The starting design was a 64-residue minibinder, one strand and two helices, set against a LysR-family DNA-binding transcriptional regulator from Pseudomonadota.

Target: MNQLDPLTAVAAPSRLDFDLLQTFVAICESGNFSKAAERVHRTPSAVSLQVKKLEEMLGRELFRREARSVTLTGDGEVLLGYARRMQKLCDETMHHFKLPPMEGRVRFGAPFDSGVVAIPELLSRFARTHPHVEVDVRLDSSTALRRRCLAGEIDLVLVSCDDGHTERMEIVHTEPLVWVGLRHGRAQGHSPLPLALADHGCSWRGRALAALDAAGVSYRISYSSEFCQGQIAAVRADLAIAPLPLSVVEPPLVCLDESTGLPPLGSYDVQLMRRVGAGPMADALALHITDCFRALRGRGARLFA

Starting binder: MKKKKFKVRIHVSSSKGMNPLDKKFAKFIEKLLEEAVAKLKSSDLAEDIDREVEEFEKELRKKR

A model of the two together, with the target as the first chain:
Amino acid sequence: MNQLDPLTAVAAPSRLDFDLLQTFVAICESGNFSKAAERVHRTPSAVSLQVKKLEEMLGRELFRREARSVTLTGDGEVLLGYARRMQKLCDETMHHFKLPPMEGRVRFGAPFDSGVVAIPELLSRFARTHPHVEVDVRLDSSTALRRRCLAGEIDLVLVSCDDGHTERMEIVHTEPLVWVGLRHGRAQGHSPLPLALADHGCSWRGRALAALDAAGVSYRISYSSEFCQGQIAAVRADLAIAPLPLSVVEPPLVCLDESTGLPPLGSYDVQLMRRVGAGPMADALALHITDCFRALRGRGARLFA
Amino acid sequence: MKKKKFKVRIHVSSSKGMNPLDKKFAKFIEKLLEEAVAKLKSSDLAEDIDREVEEFEKELRKKR
Repeated sequence: MNQLDPLTAVAAPSRLDFDLLQTFVAICESGNFSKAAERVHRTPSAVSLQVKKLEEMLGRELFRREARSVTLTGDGEVLLGYARRMQKLCDETMHHFKLPPMEGRVRFGAPFDSGVVAIPELLSRFARTHPHVEVDVRLDSSTALRRRCLAGEIDLVLVSCDDGHTERMEIVHTEPLVWVGLRHGRAQGHSPLPLALADHGCSWRGRALAALDAAGVSYRISYSSEFCQGQIAAVRADLAIAPLPLSVVEPPLVCLDESTGLPPLGSYDVQLMRRVGAGPMADALALHITDCFRALRGRGARLFA
Repeated sequence: MKKKKFKVRIHVSSSKGMNPLDKKFAKFIEKLLEEAVAKLKSSDLAEDIDREVEEFEKELRKKR
């Protein structure tokens, strides 16, 4: 028998409609249902029905009910990851059979911090499948990159700022944020606690200072550098401690844990954000970024230096 | 090969928060990344960056 009989399916396998996934992605990227509807050429009511159908098929809510803006649930974040991989596979399939090679320019931004180390691997992989593309790369603070992307000046950005809004962003990497000091260093024993931070904290500054304030720990900014590498240099010189990703902790650096009285900092995310209307070239680059971060972590490579 | 070849341009934005050592590091990073990408190198740049951080550290210790 070569067909499925719906009347006999007691627990029929789910069939995930690719159109529903594309609508879901459009909502996440545009940040509201009306803009997503325009992108997929449907009415807002049709888009809402597609989301409802998708949620019913999966048995999970994908968007928070009480949010004033489009906000993903944890299940929504998981689905977005799978949806991106399916889009990439579809694009690769078309590339192999019918589509002409992509040409043109894509504008990509990445933060000053250790996201920069991933760029050569990322672009090397992208170049193999897109040999006729020009990529303009800008390294800047996460705040500036997000602003430029919202203004349409950059097509695709990696950001690590903690602004609390994720409707247009996809998490590509999560890592513990820890207090880092010099092994046997004296800086961590001072009061006020000497800190190395970026000037206006586009990454971890706000979270770190809020944690110290809540714990009643006195601090001062003893060194300011826009690069985490400059902050690491200050730690190595025993001028300061710094809030940094766990992956940068190698001798002579140490993670200063709770036994030192410092408050925990949680995890931070590296997020990928697309410009509205960025197009298939930016979409292809975005998928390569996601794969690149996965590959680098699988090999134990440092993502932050 | 018949059309425009893959090309990358890397720019580190200036910021009023950048001290002189930050500015020196920015130039190092631009050069390092452009060279790595031009060679289609997927190599580990961490050692090159670590070495430059050590020089950064030496400068900080001199100014104490």

Residues numbered up to 64 below are the binder's, and those above 100 are the target's. The binder's strand paired with the target strand running from V133 to L139. The following loop and first helix covered F112, P120 and the Y223–F227 stretch, while the second helix lay along the target helix bearing A233, R236 and A237. All structures and changes in binding came from computation, not experiment. Each step mutated the best design so far, the incumbent, and was compared with it.

## Step 1: Positions 10 and 13

I10→V + S13→A was predicted to be tolerated, and the incumbent stayed. In the strand, the shorter valine scarcely reached V137. Just beyond it, alanine gave up the serine's hydrogen bonds to R138 and D140 but kept the main-chain pairing with L139, suggesting that the hydroxyl was dispensable.

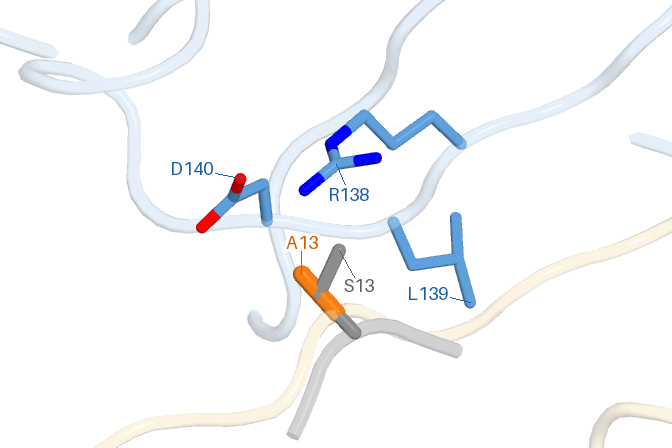
S13→A beside R138, L139 and D140, with the old side chain gray, the new one orange and target residues blue. The close-ups each come from a single predicted structure, whose polar contacts are dashed; the description keeps to bonds found in a majority of the models.

## Step 2: Positions 6 and 57

F6→P + E57→K was predicted to be severely damaging and was dropped. The variant could not be placed reliably, so any explanation is inference. Just before the strand, proline would remove both F6's nonpolar bulk and the amide hydrogen available for bonding to P131. In the second helix, lysine would turn a salt bridge with R236 into repulsion.

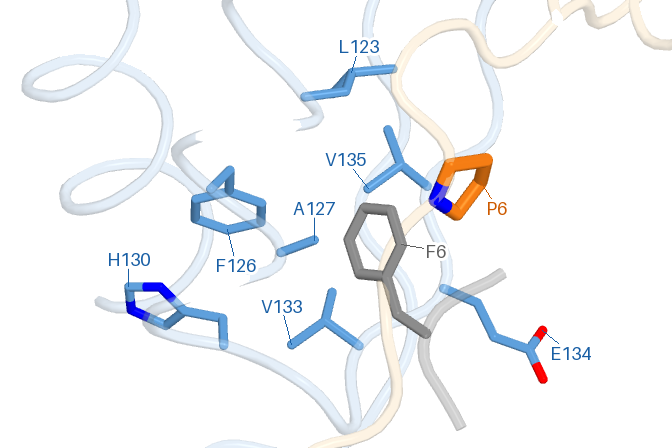
F6→P, laid onto the earlier design's pose, near L123, F126, A127 and V135.

## Step 3: Positions 6, 21 and 57

F6→M + L21→F + E57→V came out ahead in the prediction and became the incumbent. Flexible methionine kept the main-chain bond to P131, stayed against F126 and A127, and reached L123. In the first helix, L21 had only grazed Y223, whereas phenylalanine rested against Q229 and G230. V57 gave up the R236 salt bridge but still covered A233, R236 and A237. Better nonpolar fit may explain the gain, though no mutation can be credited alone.

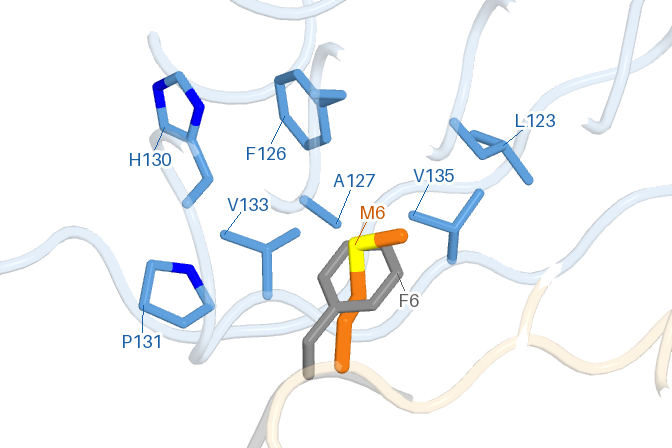
F6→M among L123, F126, A127 and P131.

## Step 4: Positions 17, 41 and 61

G17→L + K41→T + R61→M underperformed badly in silico and was discarded. The loop leucine met F112 and E226, but neighbouring M18 lost those same partners. In the second helix, M61 touched A233 but could not replace arginine's hydrogen bond to the R236 backbone. Loop position 41 had little contact to lose, making the other mutations likelier causes.

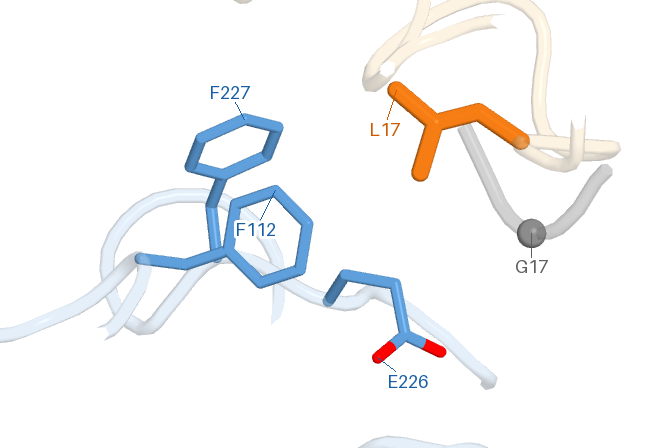
G17→L near F112, E226 and F227, with the old binder laid onto the new pose.

## Step 5: Positions 54 and 60

E54→I + L60→E, both in the second helix, was predicted to impair binding and was not kept. Isoleucine forfeited a salt bridge to R236. L60 had nestled among A233, A234, A237 and L239, whereas glutamate found no stable partner, probably because this nonpolar patch offered nothing to offset burying a charge.

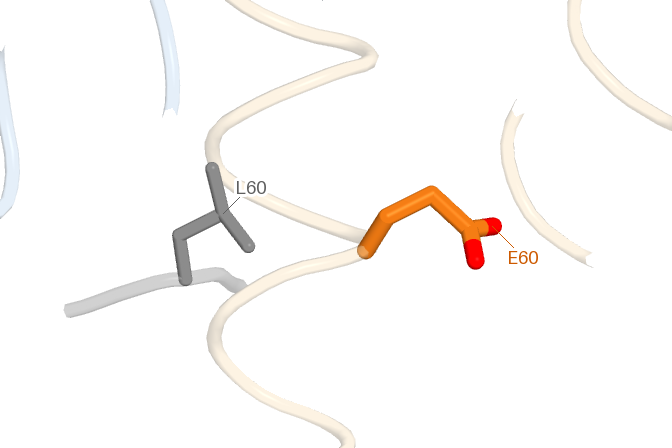
L60→E, with the old binder laid onto the new pose and no target residue close enough to draw.

## Step 6: Positions 21 and 22

F21→S + D22→E came out behind in the prediction, leaving the incumbent in place. Serine was too small to maintain the ring's contact with Q229 and G230. Next to it in the first helix, glutamate still hydrogen-bonded to S225 but lost aspartate's bond to the E226 backbone, hinting that length mattered as well as charge.

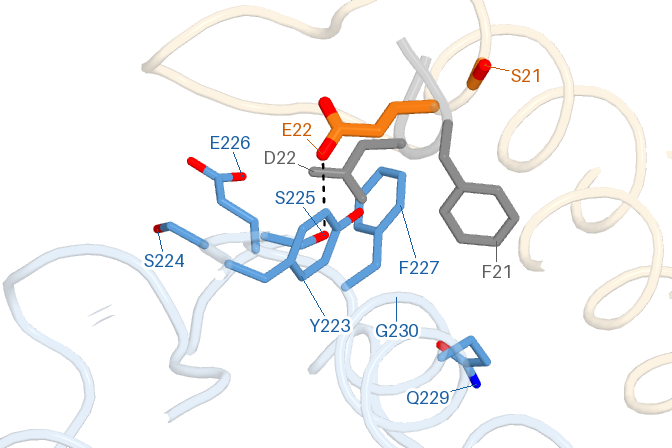
F21→S + D22→E beside S225, E226, F227, Q229 and G230.

## Step 7: Positions 13 and 22

S13→Y + D22→S was predicted to impair binding sharply and was set aside. Y13 lay against R138 and D140 without the serine's hydrogen bonds, while S22 lost the bonds to S225 and E226. Since alanine had been tolerated at 13, the likelier culprits were the loss of D22 or the bulk of tyrosine.

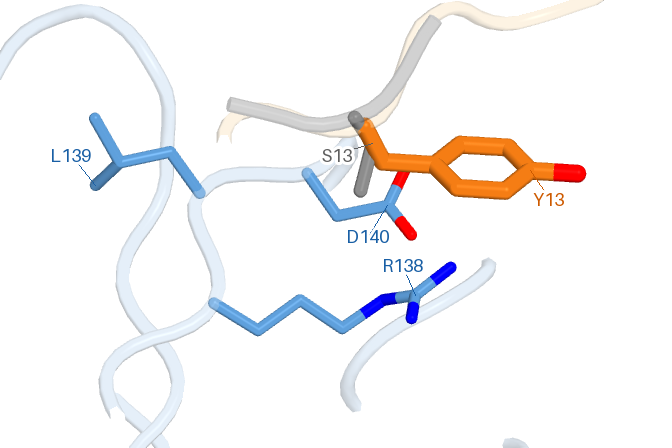
S13→Y beside R138, L139 and D140.

## Step 8: Positions 42 and 64

S42→Y + R64→Q outperformed the incumbent in silico and replaced it. In the loop between the helices, serine had hardly reached P120 and E121, while tyrosine lay against both. Aromatic rings pair well with proline, which makes this a plausible source of the gain. The terminal glutamine retained arginine's bond to the A237 backbone and its contact with L239.

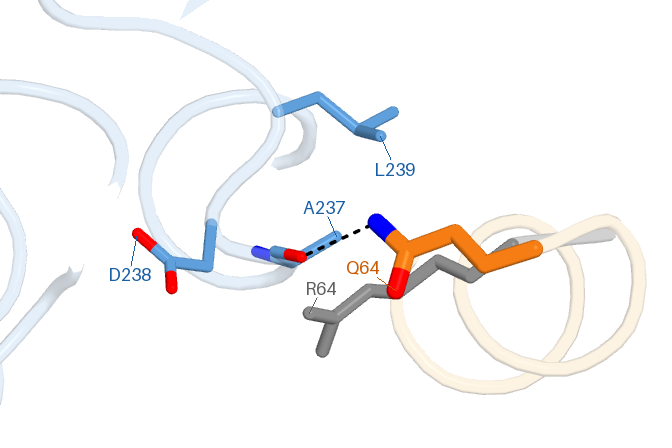
R64→Q beside A237, D238 and L239.

## Step 9: Positions 42 and 56

Y42→M + F56→K was predicted to be damaging and went no further. Methionine held on to P120 but lost E121, perhaps for want of a broad ring. In the second helix, lysine touched Y223 and A233 just as phenylalanine had, so the contacts left its role unclear.

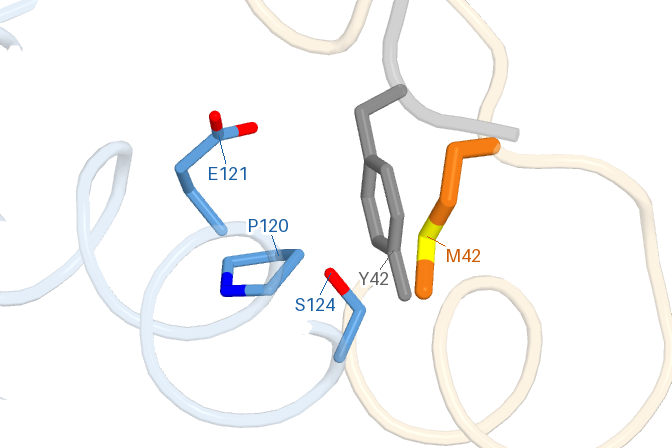
Y42→M near P120, E121 and S124.

## Step 10: Positions 40 and 56

L40→G + F56→E was predicted to be advantageous and gave a new incumbent. Glutamate stayed against A233 and replaced nonpolar contact with Y223 by a hydrogen bond, a natural match for a tyrosine hydroxyl. In the loop, glycine largely surrendered leucine's contact with S124. Y42 now hydrogen-bonded to S124 and the P120 backbone, possibly because it had more room. Either mutation could have supplied the gain.

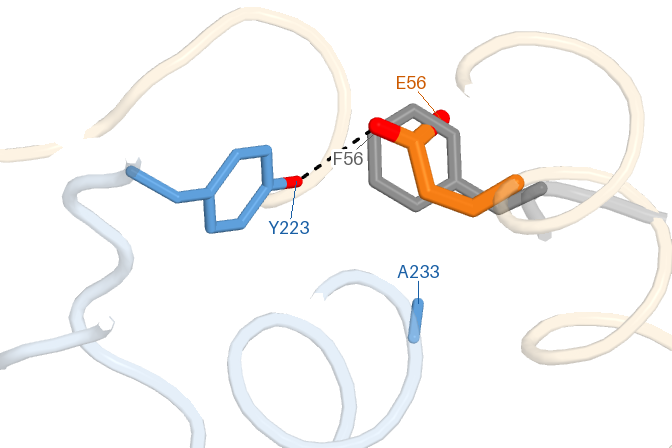
F56→E beside Y223 and A233.

## Step 11: Positions 25 and 42

F25→Y + Y42→F came out level in the prediction and was not adopted. Y25, in the first helix, met F227 and Q229 as before. F42 lost the tyrosine's hydrogen bonds yet still covered P120, E121 and S124, so the ring appeared to matter more than its hydroxyl.

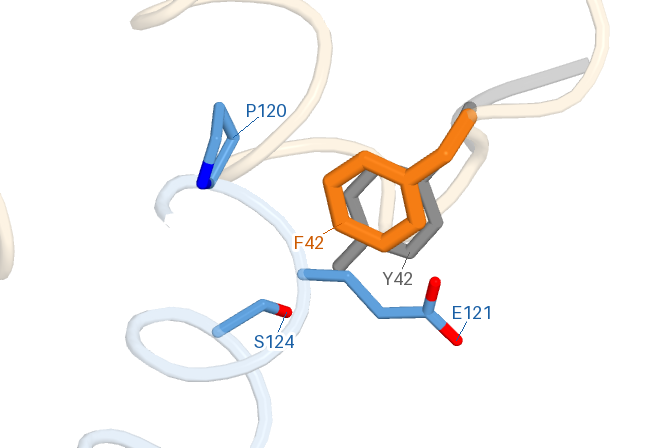
Y42→F against P120, E121 and S124.

## Step 12: Positions 17, 22 and 57

G17→Y + D22→F + V57→A underperformed in silico, and the incumbent held. Y17 reached H200, and F22 touched F112, E226 and F227, but the aspartate's hydrogen bonds vanished. M18 again lost F112 and E226, and N19 lost its bond to Y223. A57 retained only A233. The added aromatic contacts apparently could not make up for these losses.

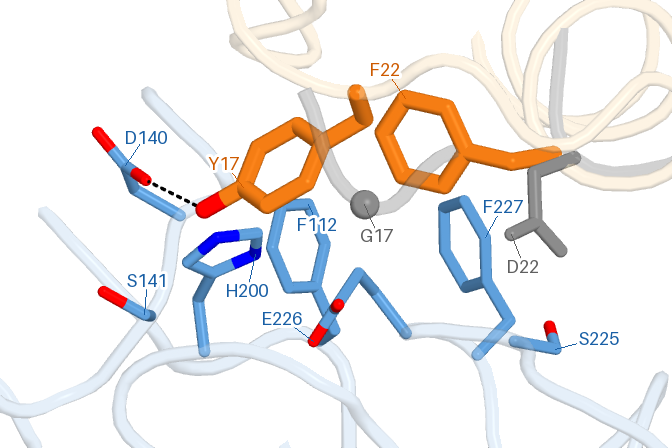
G17→Y + D22→F near F112, H200, S225, E226 and F227.

## Step 13: Positions 45 and 60

L45→I + L60→I, both in the second helix, left predicted binding about unchanged and was not carried forward. I45 loosened its contact with P120, but I60 kept all of leucine's partners: Y223, A233, A234, A237 and L239. That patch seemed to care more about hydrophobicity than branching.

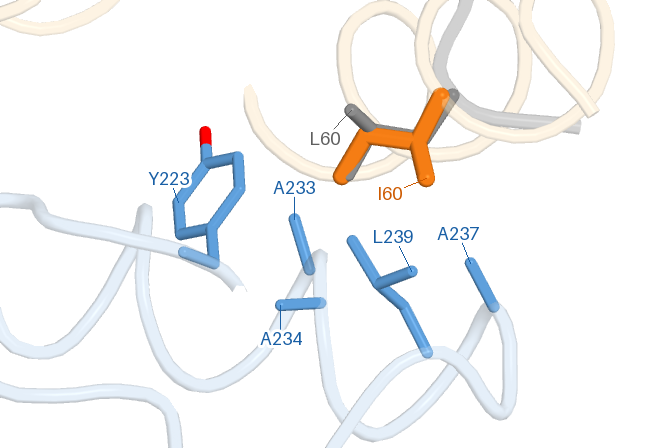
L60→I among Y223, A233, A234, A237 and L239.

## Step 14: Positions 22 and 50

D22→R + D50→N fell far behind in the prediction and was rejected. Arginine left S225, E226 and F227 for a salt bridge with D199 and a bond to the S224 backbone, while M18 lost F112 and E226, and N19 lost its bond to Y223. In the second helix, neutral N50 touched Q229 instead of pairing with R236. The new salt bridge was probably a poor trade for the network it displaced.

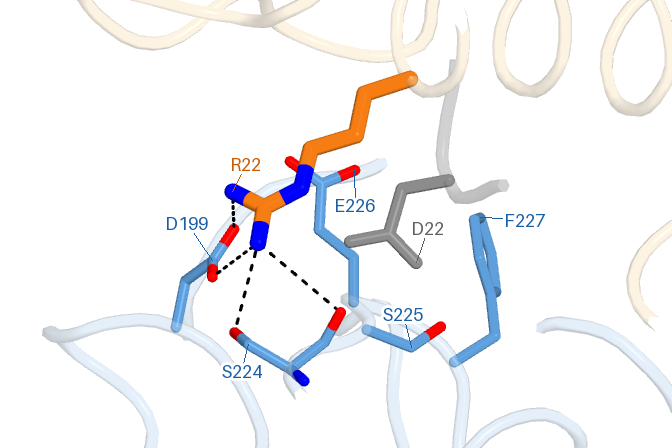
D22→R near D199, S224, S225, E226 and F227.

## Step 15: Positions 21, 40 and 42

F21→Y + G40→D + Y42→L was predicted to impair binding and was not retained. Y21 kept G230 but lost Q229. D40 gained a hydrogen bond to S124, while L42, still against P120 and E121, lost S124 and the tyrosine's hydrogen bonds. Given step 11, the missing ring was a likelier cause than the missing hydroxyl, though the other mutations may have contributed.

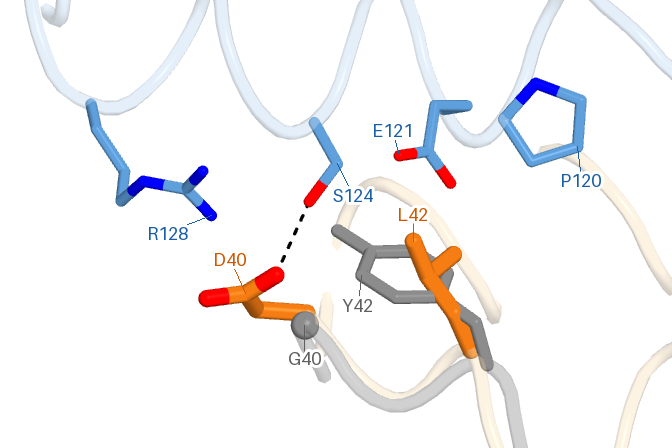
G40→D + Y42→L near P120, E121, S124 and R128.

## What the predictions favored

The best design came from step 10 and carried F6→M + L21→F + L40→G + S42→Y + F56→E + E57→V + R64→Q. It far outperformed the start in silico, with a confidently modelled interface.

Final binder: MKKKKMKVRIHVSSSKGMNPFDKKFAKFIEKLLEEAVAKGKYSDLAEDIDREVEEEVKELRKKQ

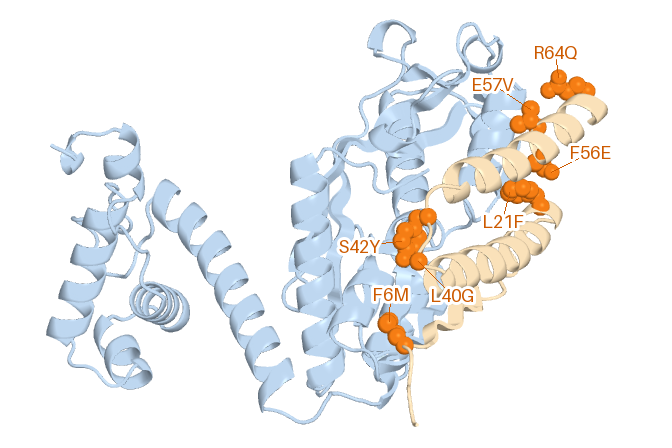
The final complex, with the target pale blue, the binder pale orange and side chains that differ from the start as orange spheres.

Because mutations came in groups, individual preferences remained inferences. The favored designs paired their strand with the target's V135–L139 and added nonpolar contacts around it: methionine at 6 against L123 and F126, phenylalanine at 21 over Q229 and G230, an aromatic ring at 42 on P120, and valine at 57 with leucine or isoleucine at 60 along the A233–A237 surface.

Among polar positions, the predictions favored aspartate at 22, bonded to S225 and the E226 backbone; every variant that replaced it fell behind. They also favored glutamate at 56 for Y223, acidic residues at 50 and 54 facing R236, and arginine at 61 for the R236 backbone. Small residues suited 13, 17 and 40. The choices to avoid, on this computed evidence, were proline at 6, bulk at 13 or 17, a nonaromatic residue at 42, lysine at 57 and a charge at 60.